# Interface edits in a minibinder against N-acetylmuramoyl-L-alanine amidase

The binder covered a loop-rich surface of N-acetylmuramoyl-L-alanine amidase that combined acidic side chains, hydrophobic patches and several arginines. All structures and binding outcomes described here were computed, not measured.

Target sequence: MRTIIITAGHSNTDPGAVGNGATEAAVVTEFRNLLAASLRARGVEPITDGQGAVNLPLRDAIRLITPGAVAVEFHCNAGPASATGVETLSQDRHMALGRALTGAVSAVLGIRDRGAKPEGSGQHQRLGFVQAGGIILELFFISNADDLARYQESKEALADRIADVLIAAAA

Starting binder, 82 residues: MKYKKDLKKFKKKAVKLLKESGGLFVESTESVLSSLINETDDKEEIKINIGSMLYKYDKIEDNKELSELLTKELNEIYDSIQ

Computed backbone of the complex, before any changes:
Amino acid sequence: MRTIIITAGHSNTDPGAVGNGATEAAVVTEFRNLLAASLRARGVEPITDGQGAVNLPLRDAIRLITPGAVAVEFHCNAGPASATGVETLSQDRHMALGRALTGAVSAVLGIRDRGAKPEGSGQHQRLGFVQAGGIILELFFISNADDLARYQESKEALADRIADVLIAAAA
Amino acid sequence: MKYKKDLKKFKKKAVKLLKESGGLFVESTESVLSSLINETDDKEEIKINIGSMLYKYDKIEDNKELSELLTKELNEIYDSIQ
Repeated sequence: MRTIIITAGHSNTDPGAVGNGATEAAVVTEFRNLLAASLRARGVEPITDGQGAVNLPLRDAIRLITPGAVAVEFHCNAGPASATGVETLSQDRHMALGRALTGAVSAVLGIRDRGAKPEGSGQHQRLGFVQAGGIILELFFISNADDLARYQESKEALADRIADVLIAAAA
Repeated sequence: MKYKKDLKKFKKKAVKLLKESGGLFVESTESVLSSLINETDDKEEIKINIGSMLYKYDKIEDNKELSELLTKELNEIYDSIQ
């Protein structure tokens, strides 16, 4: 089984996006912990950028990535209150896993599947985690109250579903 | 270092414009850029975090003009770091 690496976006000093009474950093730190627990319940020990409240700096997260690893970093999107859905960003070689991840999130949360996006689709060429071979997963729009509510309702089921996707990819 | 002076000017401008445009990423802009200006000279760390900020600004869907301005100016600073 290939190594599974999971990281929370931002850091303890970078809240990320703020919306609807939540910060991106807090949401993704929680999800990383839930996912780590779901992986461990399945007998898989992930490499993480921290446990509990710890969310290590982006450089440290990038340095966890090794050749052949399955590496995912969690983020929340932000935009107008009506913007919704899940997407991934990765190098071309990870697009199939990206689509599997967006499909899984969309199925569990019932939010729009915005699809997997390649590295060249915007101002993304300077993004170190993707350059190192990781996948950024934008779970939902923190600026959309319905997306956030759906996450809060189903976050444990989401962690279980993403754990299955990652284990299958790492097999 | 000239790029630190440029980052300081950029931070002031970006915080002001982001506040005027609904406030997305204001806290992240202030915190991350202040740390890069004041707390490290590690150019690898600075470039990595600038890349993350560029990604945030590119995602501003409801103000394309602001997104383009911020990404353009921050890319110029990125390119100036040796």

Each variant was made from the running best and compared with it. Target residues are labelled as such; all others belong to the binder.

## E44R

E44, in helix 3, formed a salt bridge with target R63. E44R was predicted to be unfavorable for binding and was dropped. R44 found no stable partner, probably because it placed a positive charge near target R59 and R63.

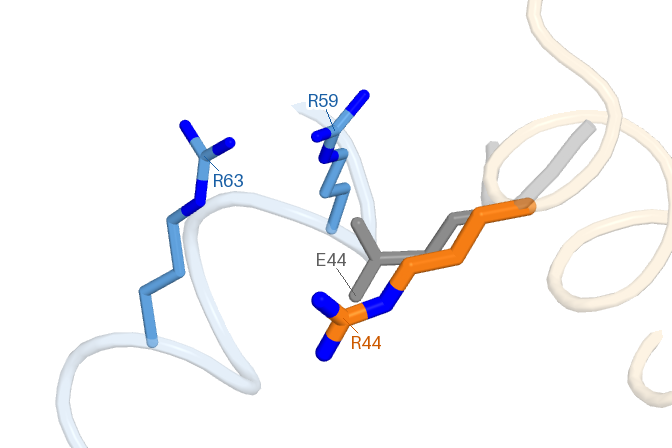
E44R near target R59 and R63, with the old side chain in gray, the new one in orange and target residues in blue. Here and below, any dashes link polar atoms that lie close in one sampled model; some don't hold up in repeat predictions, and the text doesn't count them.

## D58R+N75D

D58, in helix 3, rested against target Q123, while N75, in helix 4, hydrogen-bonded to target Q123 and R126. The pair tightened the binder's predicted hold, and this variant became the running best. R58 lay against target H124, D75 formed a salt bridge with target R126, and T71 lost contact with target Q123. The new charge pair may have helped, although neither edit was tested alone.

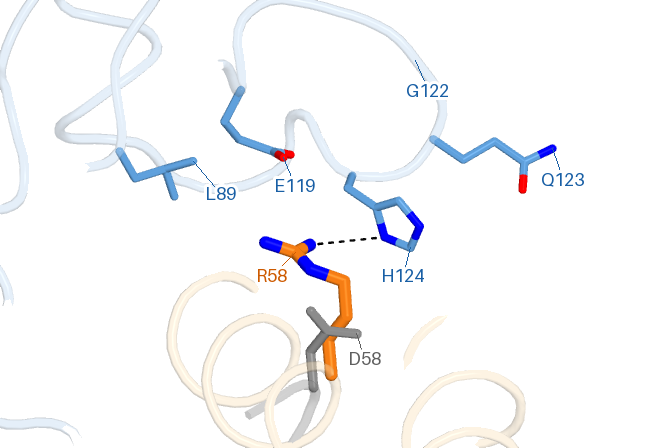
D58R beside target G122, Q123 and H124.

## L24N+G51W+Y55A+E61Y

Loop residues L24 and E61 met target A78 and G79 and target R114, respectively. In helix 3, G51 grazed target R126 and L127, while Y55 nestled against target L89, L127 and I136 and hydrogen-bonded to target E138. The variant was predicted to associate far less readily and was discarded. No reliable binding pose emerged. Loss of the tyrosine ring and crowding by W51 were plausible causes.

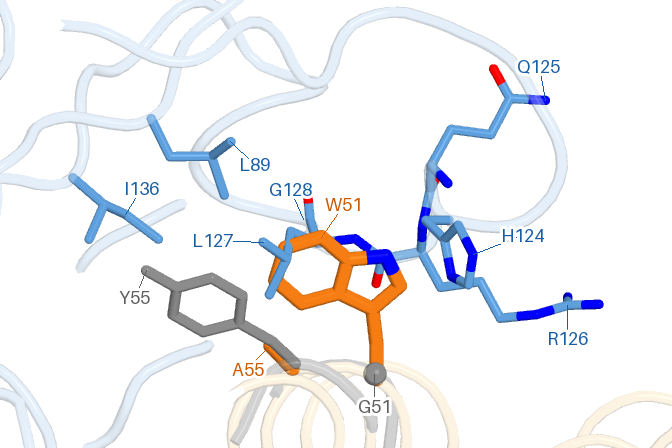
Y55A and G51W, overlaid on the earlier pose, near target L89, R126, L127 and I136.

## K59L+Y78W

K59, in helix 3, hydrogen-bonded to target N77 and formed a salt bridge with target E87; Y78, in helix 4, lay against target R126. With both edits in place, predicted affinity fell sharply, and neither was kept. The binder shifted, with W78 still against target R126 but L59 only brushing target N77, A78 and E138. Leucine cannot make lysine's polar bonds, which probably contributed.

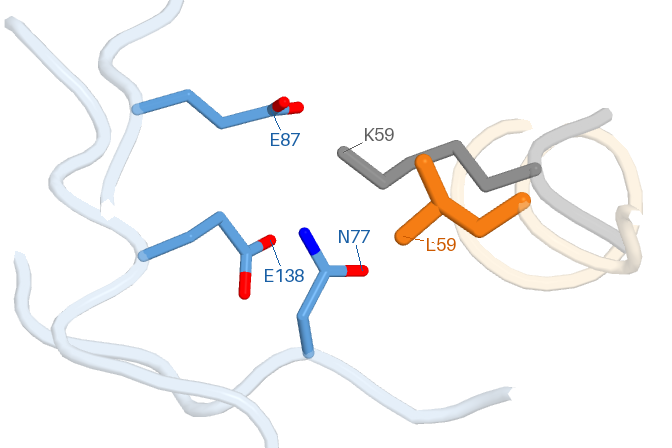
K59L among target N77, E87 and E138.

## S28H+I48W+K56T+E61L

S28, in helix 2, hydrogen-bonded to target D14 and touched target G16. In helix 3, I48 sat against target L58, R59 and I62, while K56 formed salt bridges with target E24 and E138 and a hydrogen bond with target H75. E61 paired with target R114. With these edits, the binder was expected to bind much less tightly, so the running best stood. The variant could not be placed confidently, perhaps because it combined added bulk with the loss of charge pairs.

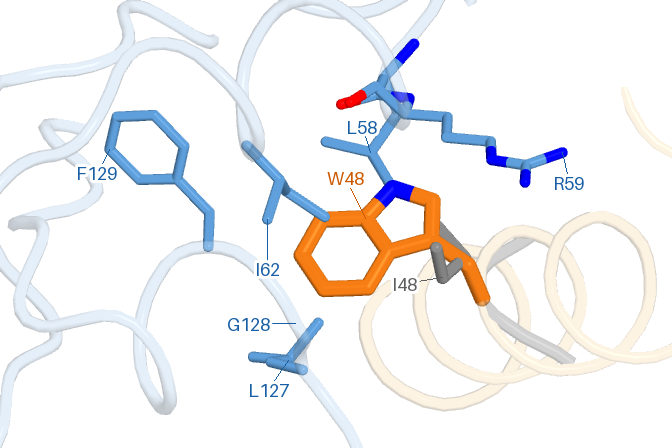
I48W, overlaid on the earlier pose, near target L58, R59 and I62.

## I48F+K56F+R58Y+K59G

I48 contacted target L58, R59 and I62, R58 touched target H124, and the two lysines engaged target E24, E87 and E138. Introducing these edits greatly decreased computed affinity, and they were abandoned. The pose was uncertain, but removing both lysines from an acidic region was a likely cost.

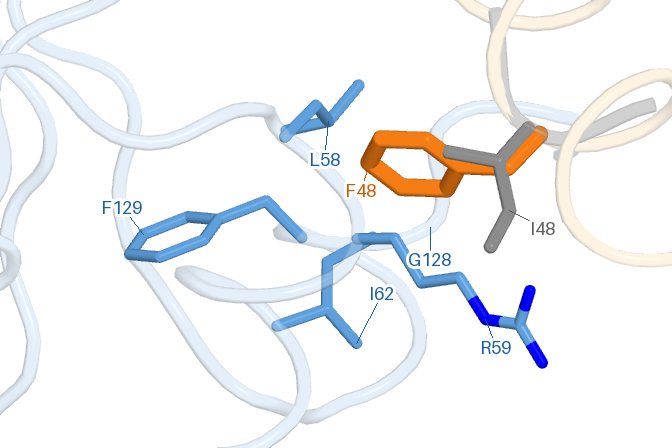
I48F, overlaid on the earlier pose, near target L58, I62 and F129.

## K59E+D79R

K59 formed a salt bridge with target E87, as did D79, in helix 4, with target R126. K59E+D79R was predicted to be strongly unfavorable and was not retained. No dependable complex was obtained. Each reversal presumably turned an attraction into a repulsion.

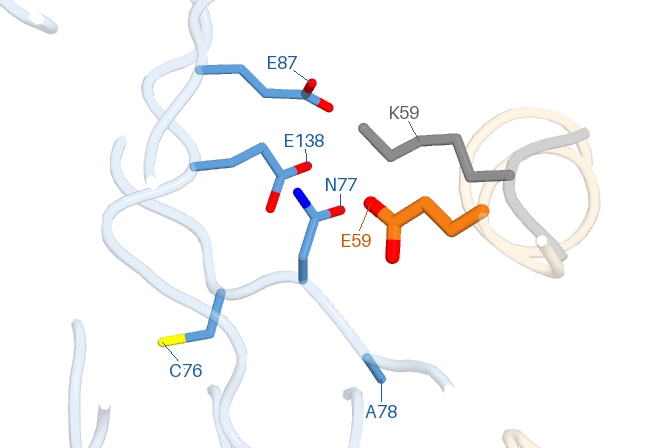
K59E, overlaid on the earlier pose, near target N77, E87 and E138.

## L24P+Y55H+K56R+R58E

L24 touched target A78 and G79, and Y55 engaged target L89, L127, I136 and E138. K56 bonded to target E24, H75 and E138, and R58 touched target H124. The edits left the modelled hold much looser and were rejected.

P24 gained a backbone hydrogen bond with target V18, and E58 bonded to the backbone of target Q123 and H124. However, H55 no longer reached target I136, R56 turned to target H10 and D14, and S28 lost its bond to target D14. These disruptions apparently outweighed the gains.

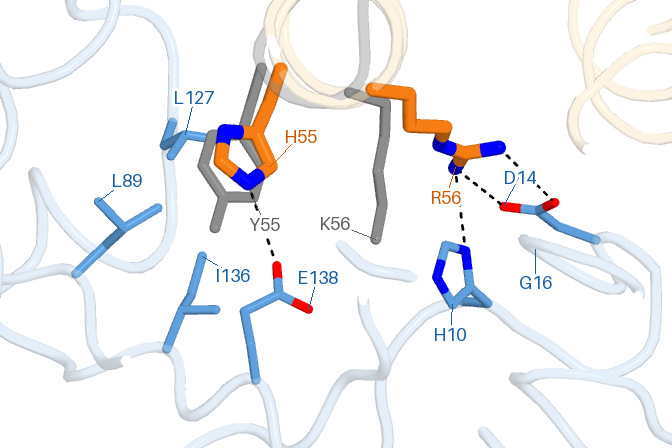
Y55H and K56R with target H10, D14, L89, L127, I136 and E138.

## F25Y

F25, in a loop, rested on target A17. The F25Y variant was predicted to associate more readily and became the running best. Y25 kept that contact and also reached target A78, suggesting that tyrosine fitted more fully between the two target loops.

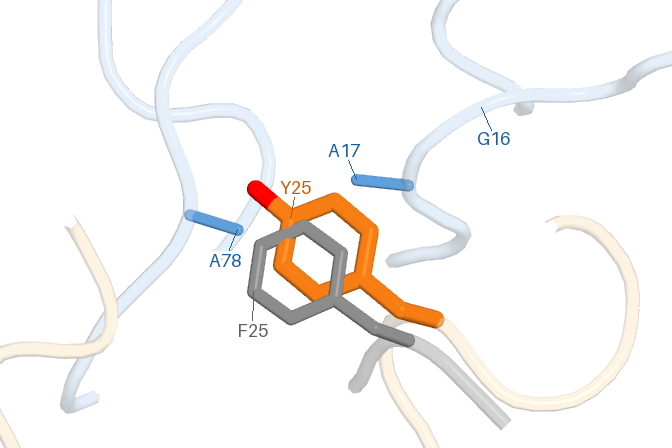
F25Y beside target G16, A17 and A78.

## Y25W+S28N

Y25 contacted target A17 and A78, and S28 engaged target D14 and G16. When both were replaced, predicted affinity dropped steeply, so the running best was unchanged. W25 added contact with target G16, and N28 kept the serine's partners. The contacts did not explain the decline.

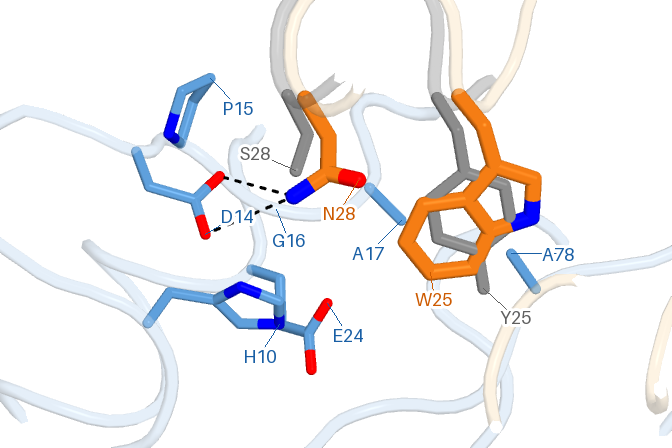
Y25W and S28N with target D14, G16, A17 and A78.

## E44D+R58K+E61D+Y78F

In the running best, E44 and E61 formed salt bridges with target R59 and R114, respectively. R58 grazed target H124, and Y78 lay against target R126. With these edits, the binder was expected to bind far less tightly, and they were set aside. No trustworthy pose was found. Although every charge was preserved, the shorter acids may have failed to reach their partners.

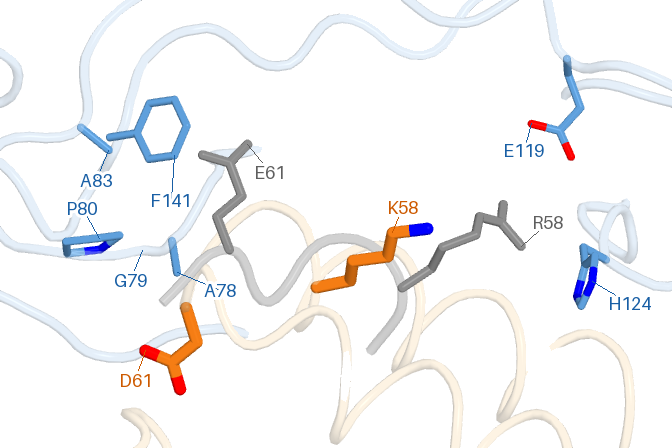
R58K and E61D, overlaid on the earlier pose, near target P80, H124 and F141.

## G23N+S31T+R58D+D75N

Loop residue G23 had no lasting contact, and S31, in helix 2, hydrogen-bonded to the backbone of target T13. R58 grazed target H124, and D75 paired with target R126. Introducing the four edits increased predicted affinity, and all were carried forward.

Positions 58 and 75 thereby regained their starting residues. D58 bonded to the backbone of target Q123, and N75 also hydrogen-bonded to that residue. N23 had no steady partner, and T31 only skimmed target T13. Elsewhere, L24 gained contact with target A17, while Y25 reached target G16 and hydrogen-bonded to target E24. Better seating of this loop may explain the gain, but no single edit could be credited.

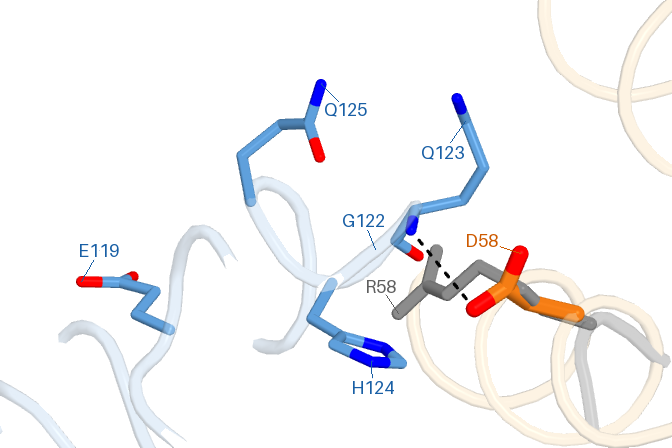
R58D beside target G122, Q123 and H124.

## E27G+S28D

E27, in helix 2, lightly touched target P15 and V18, and S28 hydrogen-bonded to target D14. E27G+S28D was computed to be highly unfavorable and was dropped. G27 made no persistent contact. D28 bonded to the backbone of target G16 but sat close to the like-charged target D14, and K56 lost its bonds to target E24 and H75. Repulsion was a likely factor, and glycine may also have loosened the helix.

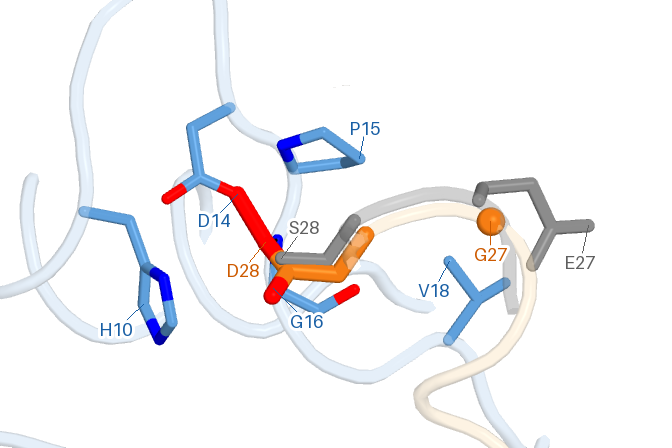
S28D and E27G near target D14, P15, G16 and V18.

## S28N+E61W+D62L+N75S

S28 and N75 hydrogen-bonded to target D14 and Q123, respectively. E61 paired with target R114, and its loop neighbor D62 touched target P80. The edits left the predicted hold far looser and were not kept. N28, L62 and S75 retained those partners, while W61 traded the salt bridge for contacts with target A78, G79, P80 and F141. L24 lost target A17, and Y25 lost target G16 and E24. The missing salt bridge and the reduced loop contacts could both have mattered.

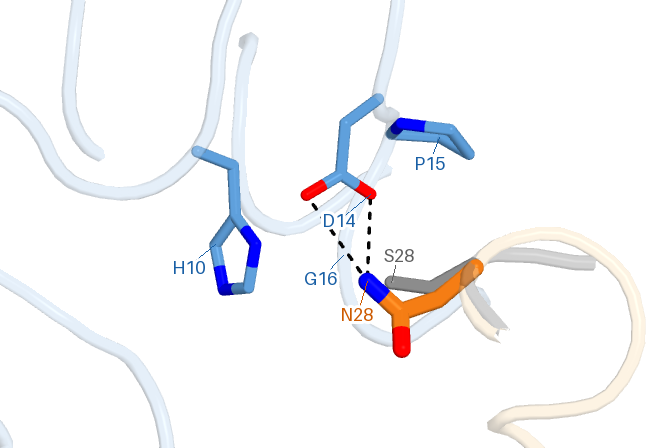
S28N near target H10, D14, P15 and G16.

## L24S+S28Y+G51Y+K59L

L24 contacted target A17, V18, A78 and S143, and S28 bonded to target D14. G51 grazed target R126 and L127, and K59 engaged target N77 and E87. The variant was predicted to associate much less readily and was discarded. Its placement was unreliable, possibly because two tyrosines crowded the interface while the L24 packing and K59 charge were lost.

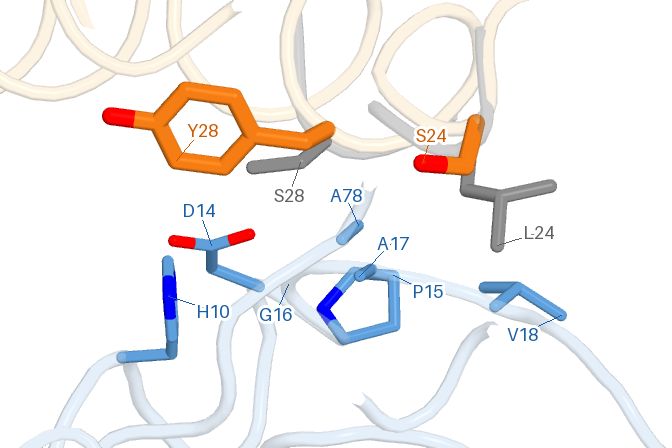
L24S and S28Y, overlaid on the earlier pose, near target D14, G16, V18 and A78.

## The resulting design

The overall best was the G23N+S31T+R58D+D75N variant. It differed from the start only by G23N+F25Y+S31T, yet was predicted to bind far better, with a confidently modelled interface.

Final sequence: MKYKKDLKKFKKKAVKLLKESGNLYVESTETVLSSLINETDDKEEIKINIGSMLYKYDKIEDNKELSELLTKELNEIYDSIQ

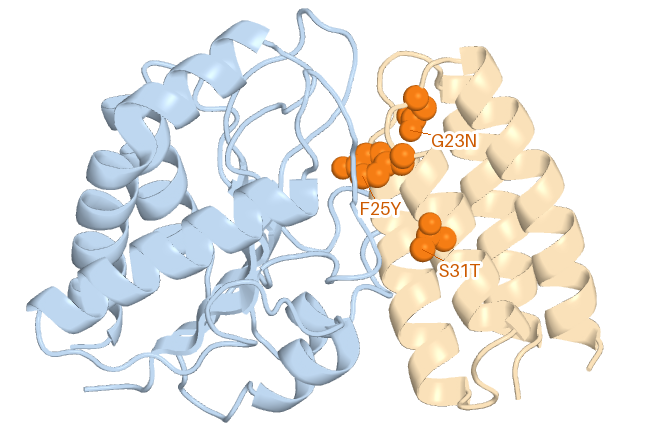
The final complex, with the target in pale blue, the binder in pale orange and side chains that differ from the start as orange spheres.

## What the predictions favored

Helix 3 carried much of the interface. The predictions favored lysines at 56 and 59, facing target E24, E87 and E138. They also favored isoleucine at 48, against target L58 and I62, and tyrosine at 55, whose ring covered a hydrophobic patch while its hydroxyl could bond to target E138.

Against the target's loops, the preferred residues were leucine at 24, tyrosine at 25 and a small, neutral hydrogen-bond donor, serine, at 28. Acidic residues at 42, 44, 45, 61 and 79 complemented the target's arginines, whereas positions 58 and 75 accepted more than one polar side chain.

Only E44R and F25Y were tested alone, so the other preferences were inferred from contacts and combined edits. On that basis, the predictions argued against replacing the two lysines or Y55, reversing paired charges, placing an acid beside target D14, and adding bulk at 28, 48 or 51.